# Mutating a minibinder against a rosid TIR domain

The starting design is a 91-residue minibinder, modelled against a TIR domain-containing protein from rosids.

Target: MEAIKDSAATIAVISRRYADSRWCLEELARVVEYRKLLLPVFYQVDPSHVRKQKGPFEQDFLNLEERFGVEKVARWRRAMEKAGGISGWDSRIWE

Starting design: QKSNFTYEIIDDPEFTVVGDDDDEEVEVEPDDPLAKEARKFIRAVIEDEAEKIGDDLGVDKITVTIKRIALRLSDDGDLVFMATVEFELRN

Folding the sequences together gives this model.
Amino acid sequence: MEAIKDSAATIAVISRRYADSRWCLEELARVVEYRKLLLPVFYQVDPSHVRKQKGPFEQDFLNLEERFGVEKVARWRRAMEKAGGISGWDSRIWE
Amino acid sequence: QKSNFTYEIIDDPEFTVVGDDDDEEVEVEPDDPLAKEARKFIRAVIEDEAEKIGDDLGVDKITVTIKRIALRLSDDGDLVFMATVEFELRN
């Protein structure tokens, strides 16, 4: 009997206003930090803007920095950078 | 080629609406229009990804359980959401 692989994954639908609230960013950061399986869906956004926190995300991240401080927001920026670098499922996850 | 591949979606998630205010979460009824739209979108994403995964890995079946959908309406009226799913793979 072939063993069934159990995997918990997060589908993060990253759209224009993904970074206008900290809730999604907190969840994303946890997925990335715990090295859980992440499937980003770049909905009507450029993945390079997600990686670099530019384009539609630029002002939202500046607003977050005003509210929470640069150091706290840096964690969320790193999570966006990691998510923006994923291009589909990593086949090594299933080995 | 891929005639033996199948997938199944268990679509009974918990829904929450996330506010801006201190990460407040409120449960939403499954028949809420926003919940229906979010479920429809997540299902479409899963169907597309399951097919790609099946092709890449050569497994016979993928079962995906949608566990939780969290959603928020942005100031612009855009739906922002995130879903937690579980995958089971069989040969």
């Amino acid at each position: 009997m072939e063993a069934i692989k159990d995997s918990a994954a997060t589908i993060a639908v990253i759209s224009r206003r993904y970074a206008d609230s900290r809730w999604c960013l907190e969840e994303l950061a946890r997925v990335v930090e715990y090295r859980k399986l992440l499937l980003p869906v770049f909905y009507q956004v450029d993945p390079s803007h997600v990686r670099k926190q530019k384009g539609p995300f630029e002002q939202d991240f500046l607003n977050l920095e005003e509210r929470f401080g640069v150091e706290k927001v840096a964690r969320w920026r790193r999570a966006m950078e990691k998510a923006g670098g994923i291009s589909g499922w990593d086949s090594r996850i299933w080995e | 080629q891929k005639s033996n591949f199948t997938y199944e979606i268990i679509d009974d998630p918990e829904f929450t609406v996330v506010g801006d205010d201190d990460d407040e979460e409120v449960e939403v009824e499954p028949d809420d229009p926003l919940a229906k739209e979010a479920r429809k979108f997540i299902r479409a994403v899963i169907e597309d990804e399951a097919e790609k995964i099946g092709d890449d890995l050569g497994v016979d079946k993928i079962t995906v359980t949608i566990k939780r959908i969290a959603l928020r309406l942005s100031d612009d009226g855009d739906l922002v959401f995130m879903a937690t799913v579980e995958f089971e793979l069989r040969n």

The binder's fourth strand pairs with the target's backbone at S7, A9, I11 and V13. Its first helix covers the target's I11, L39, V41, Y43 and W89, while its third strand and an acidic loop meet the target around D20 to W23.

All structures and outcomes here are computed, so real binding may differ. Each variant is made from, and compared with, the best design so far: the incumbent.

## M82R

Does M82R reduce predicted binding? Yes, it does. The binder's M82 nestles among the target's T10, A12, Y18, E27 and L28, but with arginine the complex cannot be modelled reliably. A long, positively charged side chain probably suits this largely nonpolar hollow poorly, even with the target's E27 nearby.

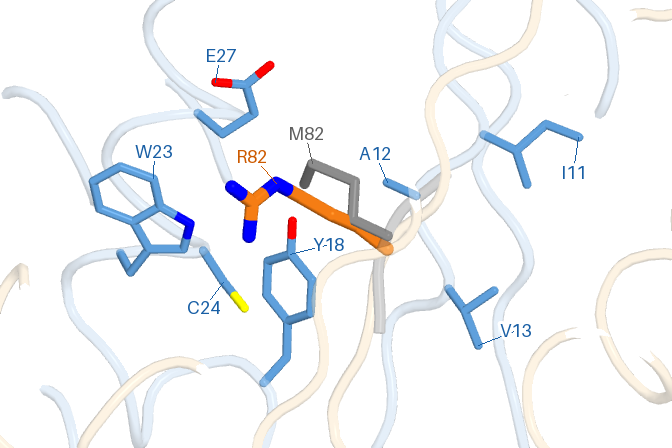
M82R near the target's A12, Y18 and E27, with the old side chain gray, the new one orange and target residues blue. Dashes in these pictures mark polar contacts in a single prediction; only those that persist from model to model count as bonds in the text.

## D23E, F41I and E86R

Is the variant with D23E, F41I and E86R predicted to be the better binder? No, it is comparable. Binder position 23 loses its salt bridge to the target's R22, and position 41 lets go of the target's V13 and Y43. New salt bridges, from R86 to the target's D6 and from the binder's D21 to the target's R67, may offset those losses.

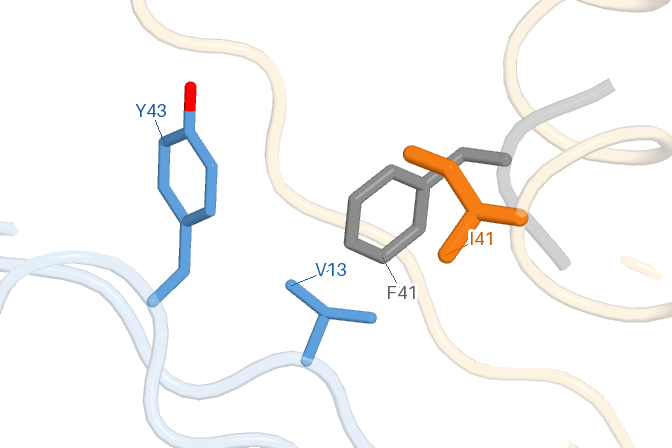
F41I beside the target's V13 and Y43.

## I46V

After I46V, is the binder expected to attach better? No, about as before. In the binder's first helix, I46 rests against the target's I11, which the shorter valine only grazes. That bit of nonpolar contact seems dispensable.

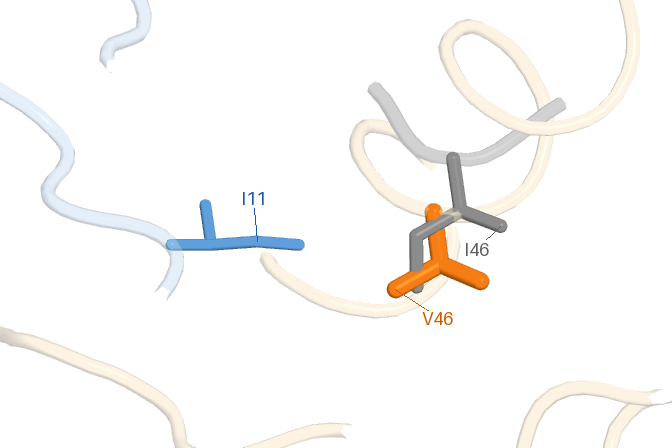
I46V with the target's I11.

## I42L

For predicted binding, is I42L an upgrade or a downgrade? A downgrade. The binder's I42 only brushes the target's I11 and V13, yet leucine leaves the binder without a dependable placement. Such light contacts explain little; the different branching may disturb how the helix sits within the binder.

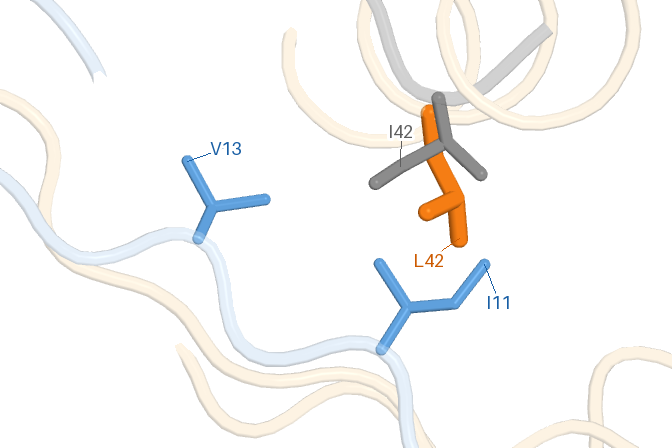
I42L near the target's I11 and V13.

## F41I, R72Y, M82N and E86R

Do F41I, R72Y, M82N and E86R together reduce predicted binding? No, they increase it, and this variant becomes the incumbent.

The binder's N82 stays in the hollow methionine occupied, adding hydrogen bonds to the target's Y18, E27 and the backbone of C24. Y72 gives up arginine's salt bridge with the target's D20 and lies against D20 and S21. I41 keeps contact with the target's Y43 but not V13, and R86 only skims the target's strand. Elsewhere, the binder's R68 gains a salt bridge to the target's E27. Because F41I and E86R also appear in an earlier, comparable variant, positions 72 and 82 are plausible contributors, but neither is isolated.

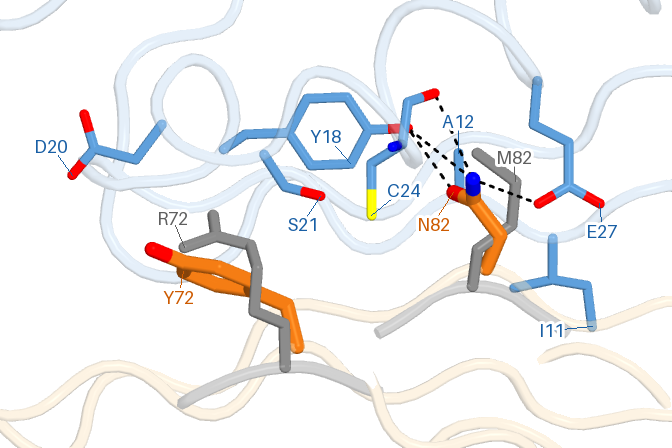
M82N and R72Y among the target's Y18, D20, S21, C24 and E27.

## D23E

Is the D23E variant predicted to be the better binder? No, it is comparable. In this incumbent, neither acid at binder loop position 23 holds a lasting contact with the target, so the extra length probably has little to act on.

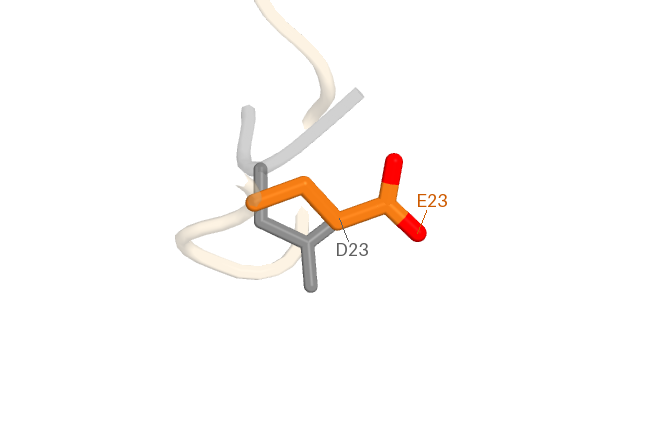
D23E, with no target residue close enough to draw.

## E27P

Does the model have the binder attaching better after E27P? No, much as before. The binder's own E27 lies in a loop and makes no consistent target contact, nor does proline. The loop apparently tolerates a stiffer backbone.

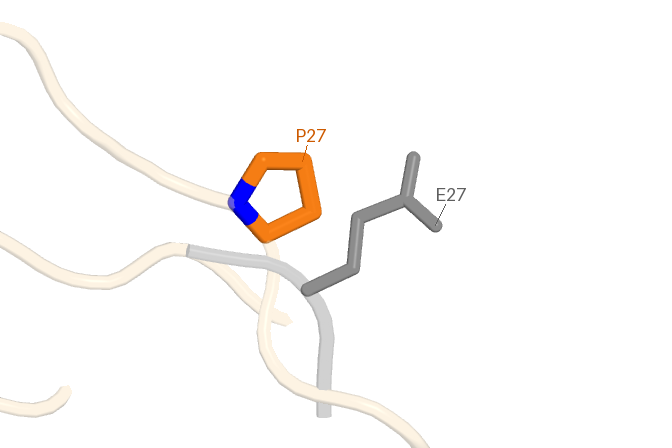
E27P, with no target residue within drawing range.

## E37S, I41E, A83L and R90E

Is the variant with E37S, I41E, A83L and R90E a predicted upgrade or downgrade? A large downgrade. No trustworthy bound arrangement emerges. The binder's E37 and R90 had only glancing contacts, whereas I41 lay against the target's Y43 and A83 paired with the backbone of the target's I11. A charge on the nonpolar helix face or extra bulk on the pairing strand could each be responsible.

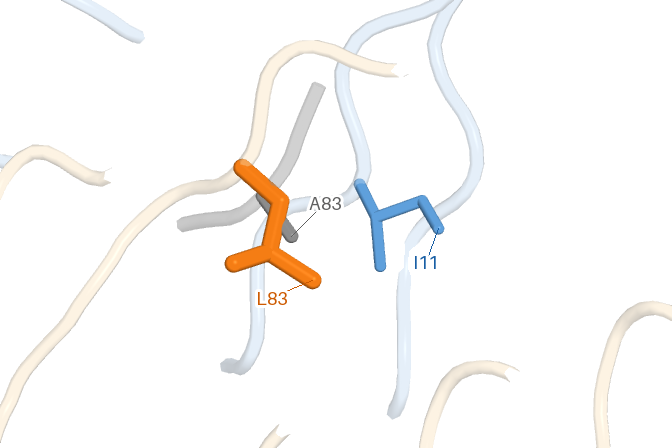
A83L next to the target's I11.

## N82L

Does N82L reduce predicted binding? No, binding holds, and the incumbent keeps its asparagine. Leucine gives up the hydrogen bonds but fits against the target's T10, A12, Y18, C24 and E27. The hollow seems to accept an uncharged side chain through either polar bonds or nonpolar contact.

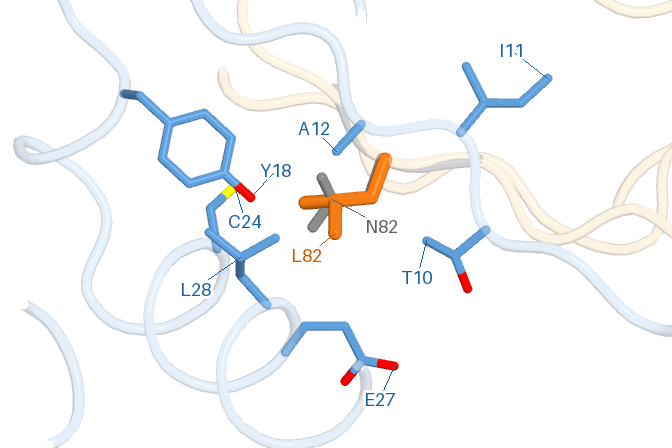
N82L among the target's T10, A12, Y18, C24 and E27.

## E49P

Is the E49P variant predicted to be the better binder? No, it is worse. The binder's E49 leans on the target's L39 and W89; proline keeps W89 and trades L39 for W94. Lacking a backbone amide hydrogen, proline probably also distorts the helix that presents this face.

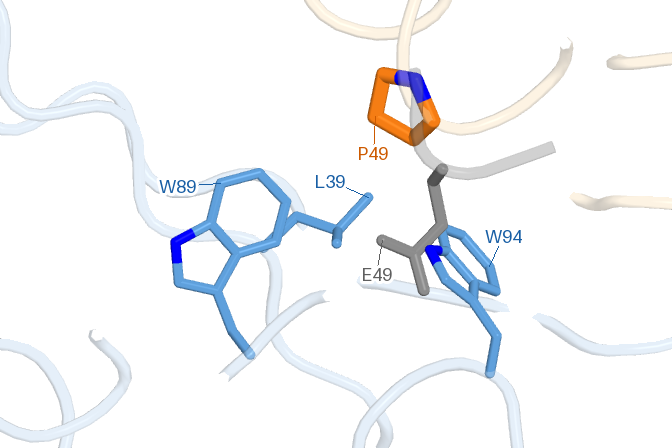
E49P with the target's L39, W89 and W94.

## D48F

Is the binder expected to attach better after D48F? No, about as before. Both side chains at this binder helix position lie against the target's W89. An aromatic ring might seem a natural partner for tryptophan, but it brings no evident advantage.

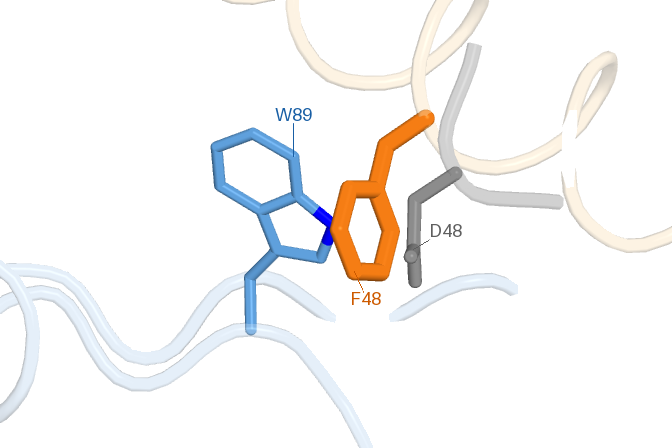
D48F beside the target's W89.

## V45I, D78N and F87H

For predicted binding, are V45I, D78N and F87H together an upgrade or a downgrade? A downgrade. Binder position 45 keeps the target's V41 but loses I11 and W89. Neutral N78 forfeits the salt bridge to the target's R16. H87 preserves its backbone pairing, but its side chain leaves the target's A9 and L39 for S7, I93 and W94. Lost nonpolar contact and lost charge pairing are both plausible causes.

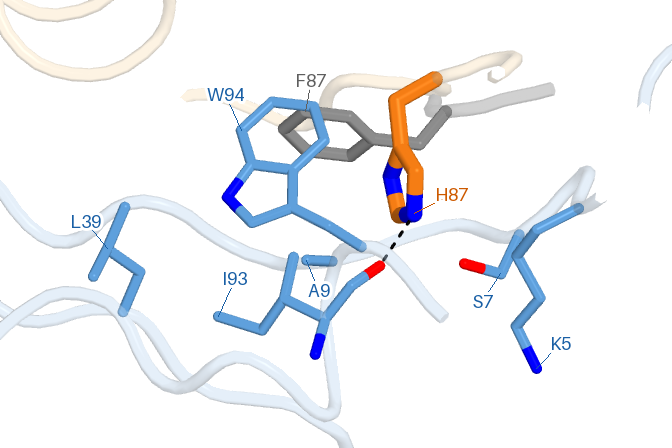
F87H amid the target's S7, A9, L39, I93 and W94.

## N82K

Does N82K reduce predicted binding? Yes, sharply. The binder's N82 bonded to the target's Y18, C24 and E27, whereas lysine yields no convincing complex. With arginine also faring poorly, and methionine, asparagine and leucine all accommodated, the likely problem is burying a long, positively charged side chain.

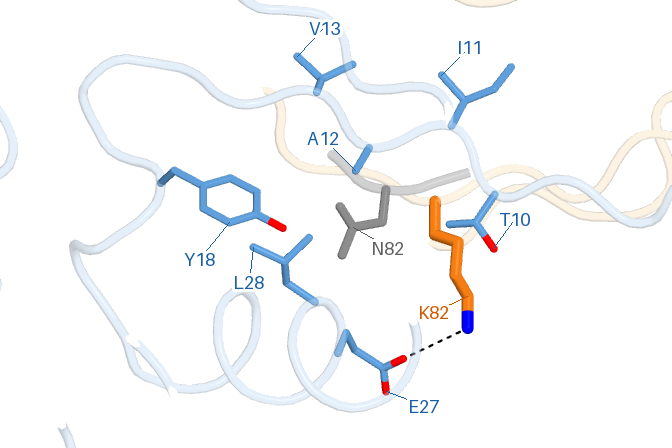
N82K near the target's A12, Y18, E27 and L28.

## L57N

Is the L57N variant predicted to be the better binder? Yes, and it becomes the incumbent. Neither residue at this binder helix position touches the target consistently, and the binder's F87 even loses contact with the target's A9. The contacts do not explain the gain.

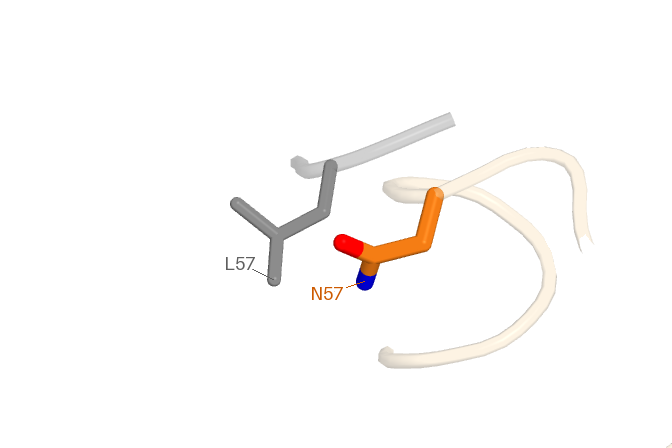
L57N, with no target residue near enough to show.

## K52R

After K52R, is the binder modelled as attaching better? No, about as before. Lysine and arginine at this binder helix position both just graze the target's W89, so exchanging one long positive side chain for another probably changes little.

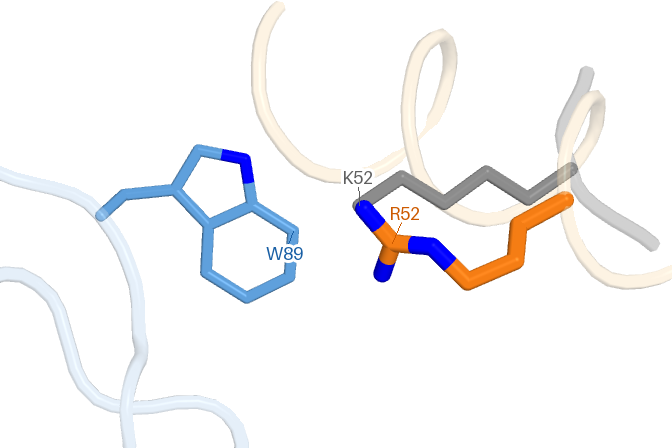
K52R near the target's W89.

## A83Y

Is A83Y a predicted upgrade or downgrade? A large downgrade. Tyrosine keeps alanine's backbone bond to the target's I11 and adds side-chain contact with I11 and V13, but the binder's F81 loses its backbone bond to V13. The ring may pry the paired strands apart. Crowding would also fit the earlier variant containing A83L, although that one carries other mutations.

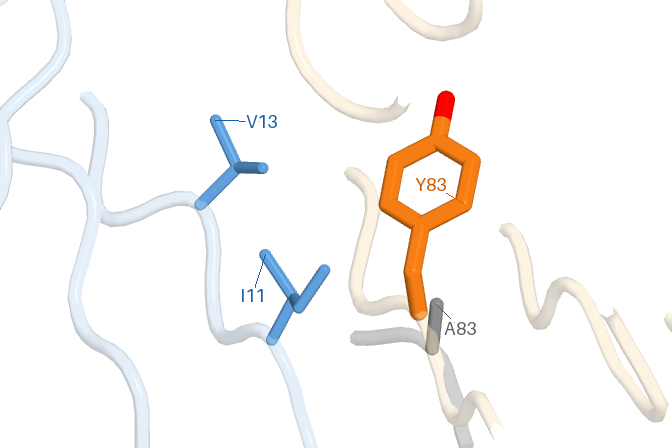
A83Y beside the target's I11 and V13.

## I41M, D48M and T84N

Do I41M, D48M and T84N together reduce predicted binding? Yes, they do. In this incumbent the binder's I41 reaches the target's V41, Y43 and W94, while methionine retains only Y43. M48 stays against the target's W89 without aspartate's hydrogen bond. N84 gains a hydrogen bond to the target's T10, which perhaps cannot make up for the losses along the helix.

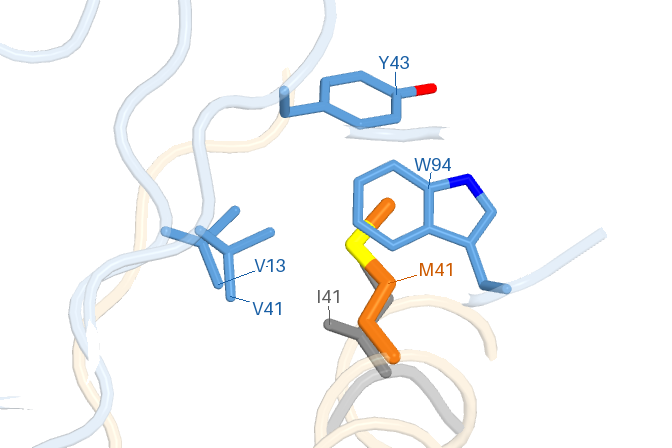
I41M with the target's V13, V41, Y43 and W94.

## A44R, D75S and V80S

Is the variant with A44R, D75S and V80S predicted to be the better binder? Yes, and it becomes the incumbent.

The binder's R44 lies against the target's W94, which alanine hardly reached. V80 rested on the target's R17 and Y18; serine stays against Y18 and hydrogen-bonds to its backbone and to S15. Position 75 has no persistent target contact either way. The binder's Y72 gains a hydrogen bond to the target's D20, though the binder's own D20 now sits near that like charge. Better tryptophan coverage and new polar bonds could both help, but no mutation is tested alone.

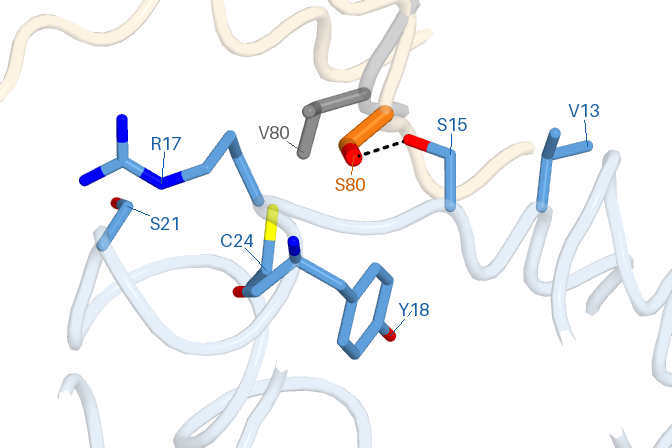
V80S beside the target's S15, R17 and Y18.

## The resulting design

The best design overall carries F41I, A44R, L57N, R72Y, D75S, V80S, M82N and E86R. It is predicted to bind far better than the start, with a confidently modelled interface.

Final design: QKSNFTYEIIDDPEFTVVGDDDDEEVEVEPDDPLAKEARKIIRRVIEDEAEKIGDDNGVDKITVTIKRIALYLSSDGDLSFNATVRFELRN

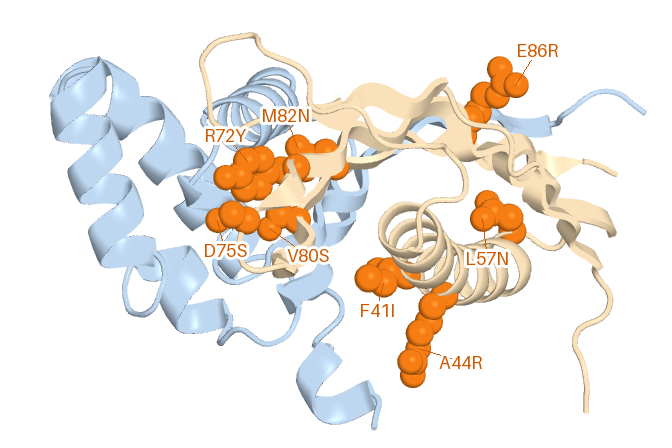
The final complex, with the target pale blue, the binder pale orange and side chains that differ from the start as orange spheres.

## What this target wants

The predictions favor continuous backbone pairing between binder positions 81, 83, 85, 87 and 89 and the target's strand from V13 back to I4. They favor a small alanine at 83 and an uncharged residue at 82, either asparagine or leucine, facing the target's Y18 and E27.

On the binder's helix, the best model uses I41 and V45 to cover the target's nonpolar patch around I11, L39 and Y43, with R44 against the target's W94 and D48 against its W89. Near the target's S15 to S21, it uses polar partners: D76 and D78 for the arginines, S80 for S15 and Y72 for D20. Much of this support comes from combined mutations or from contacts alone, while the favored N57 remains unexplained.

The predictions argue against lysine or arginine at binder position 82, a bulky side chain at 83, proline at 49 and leucine at 42. Added contact appears to be of little value when it costs the strand a backbone bond.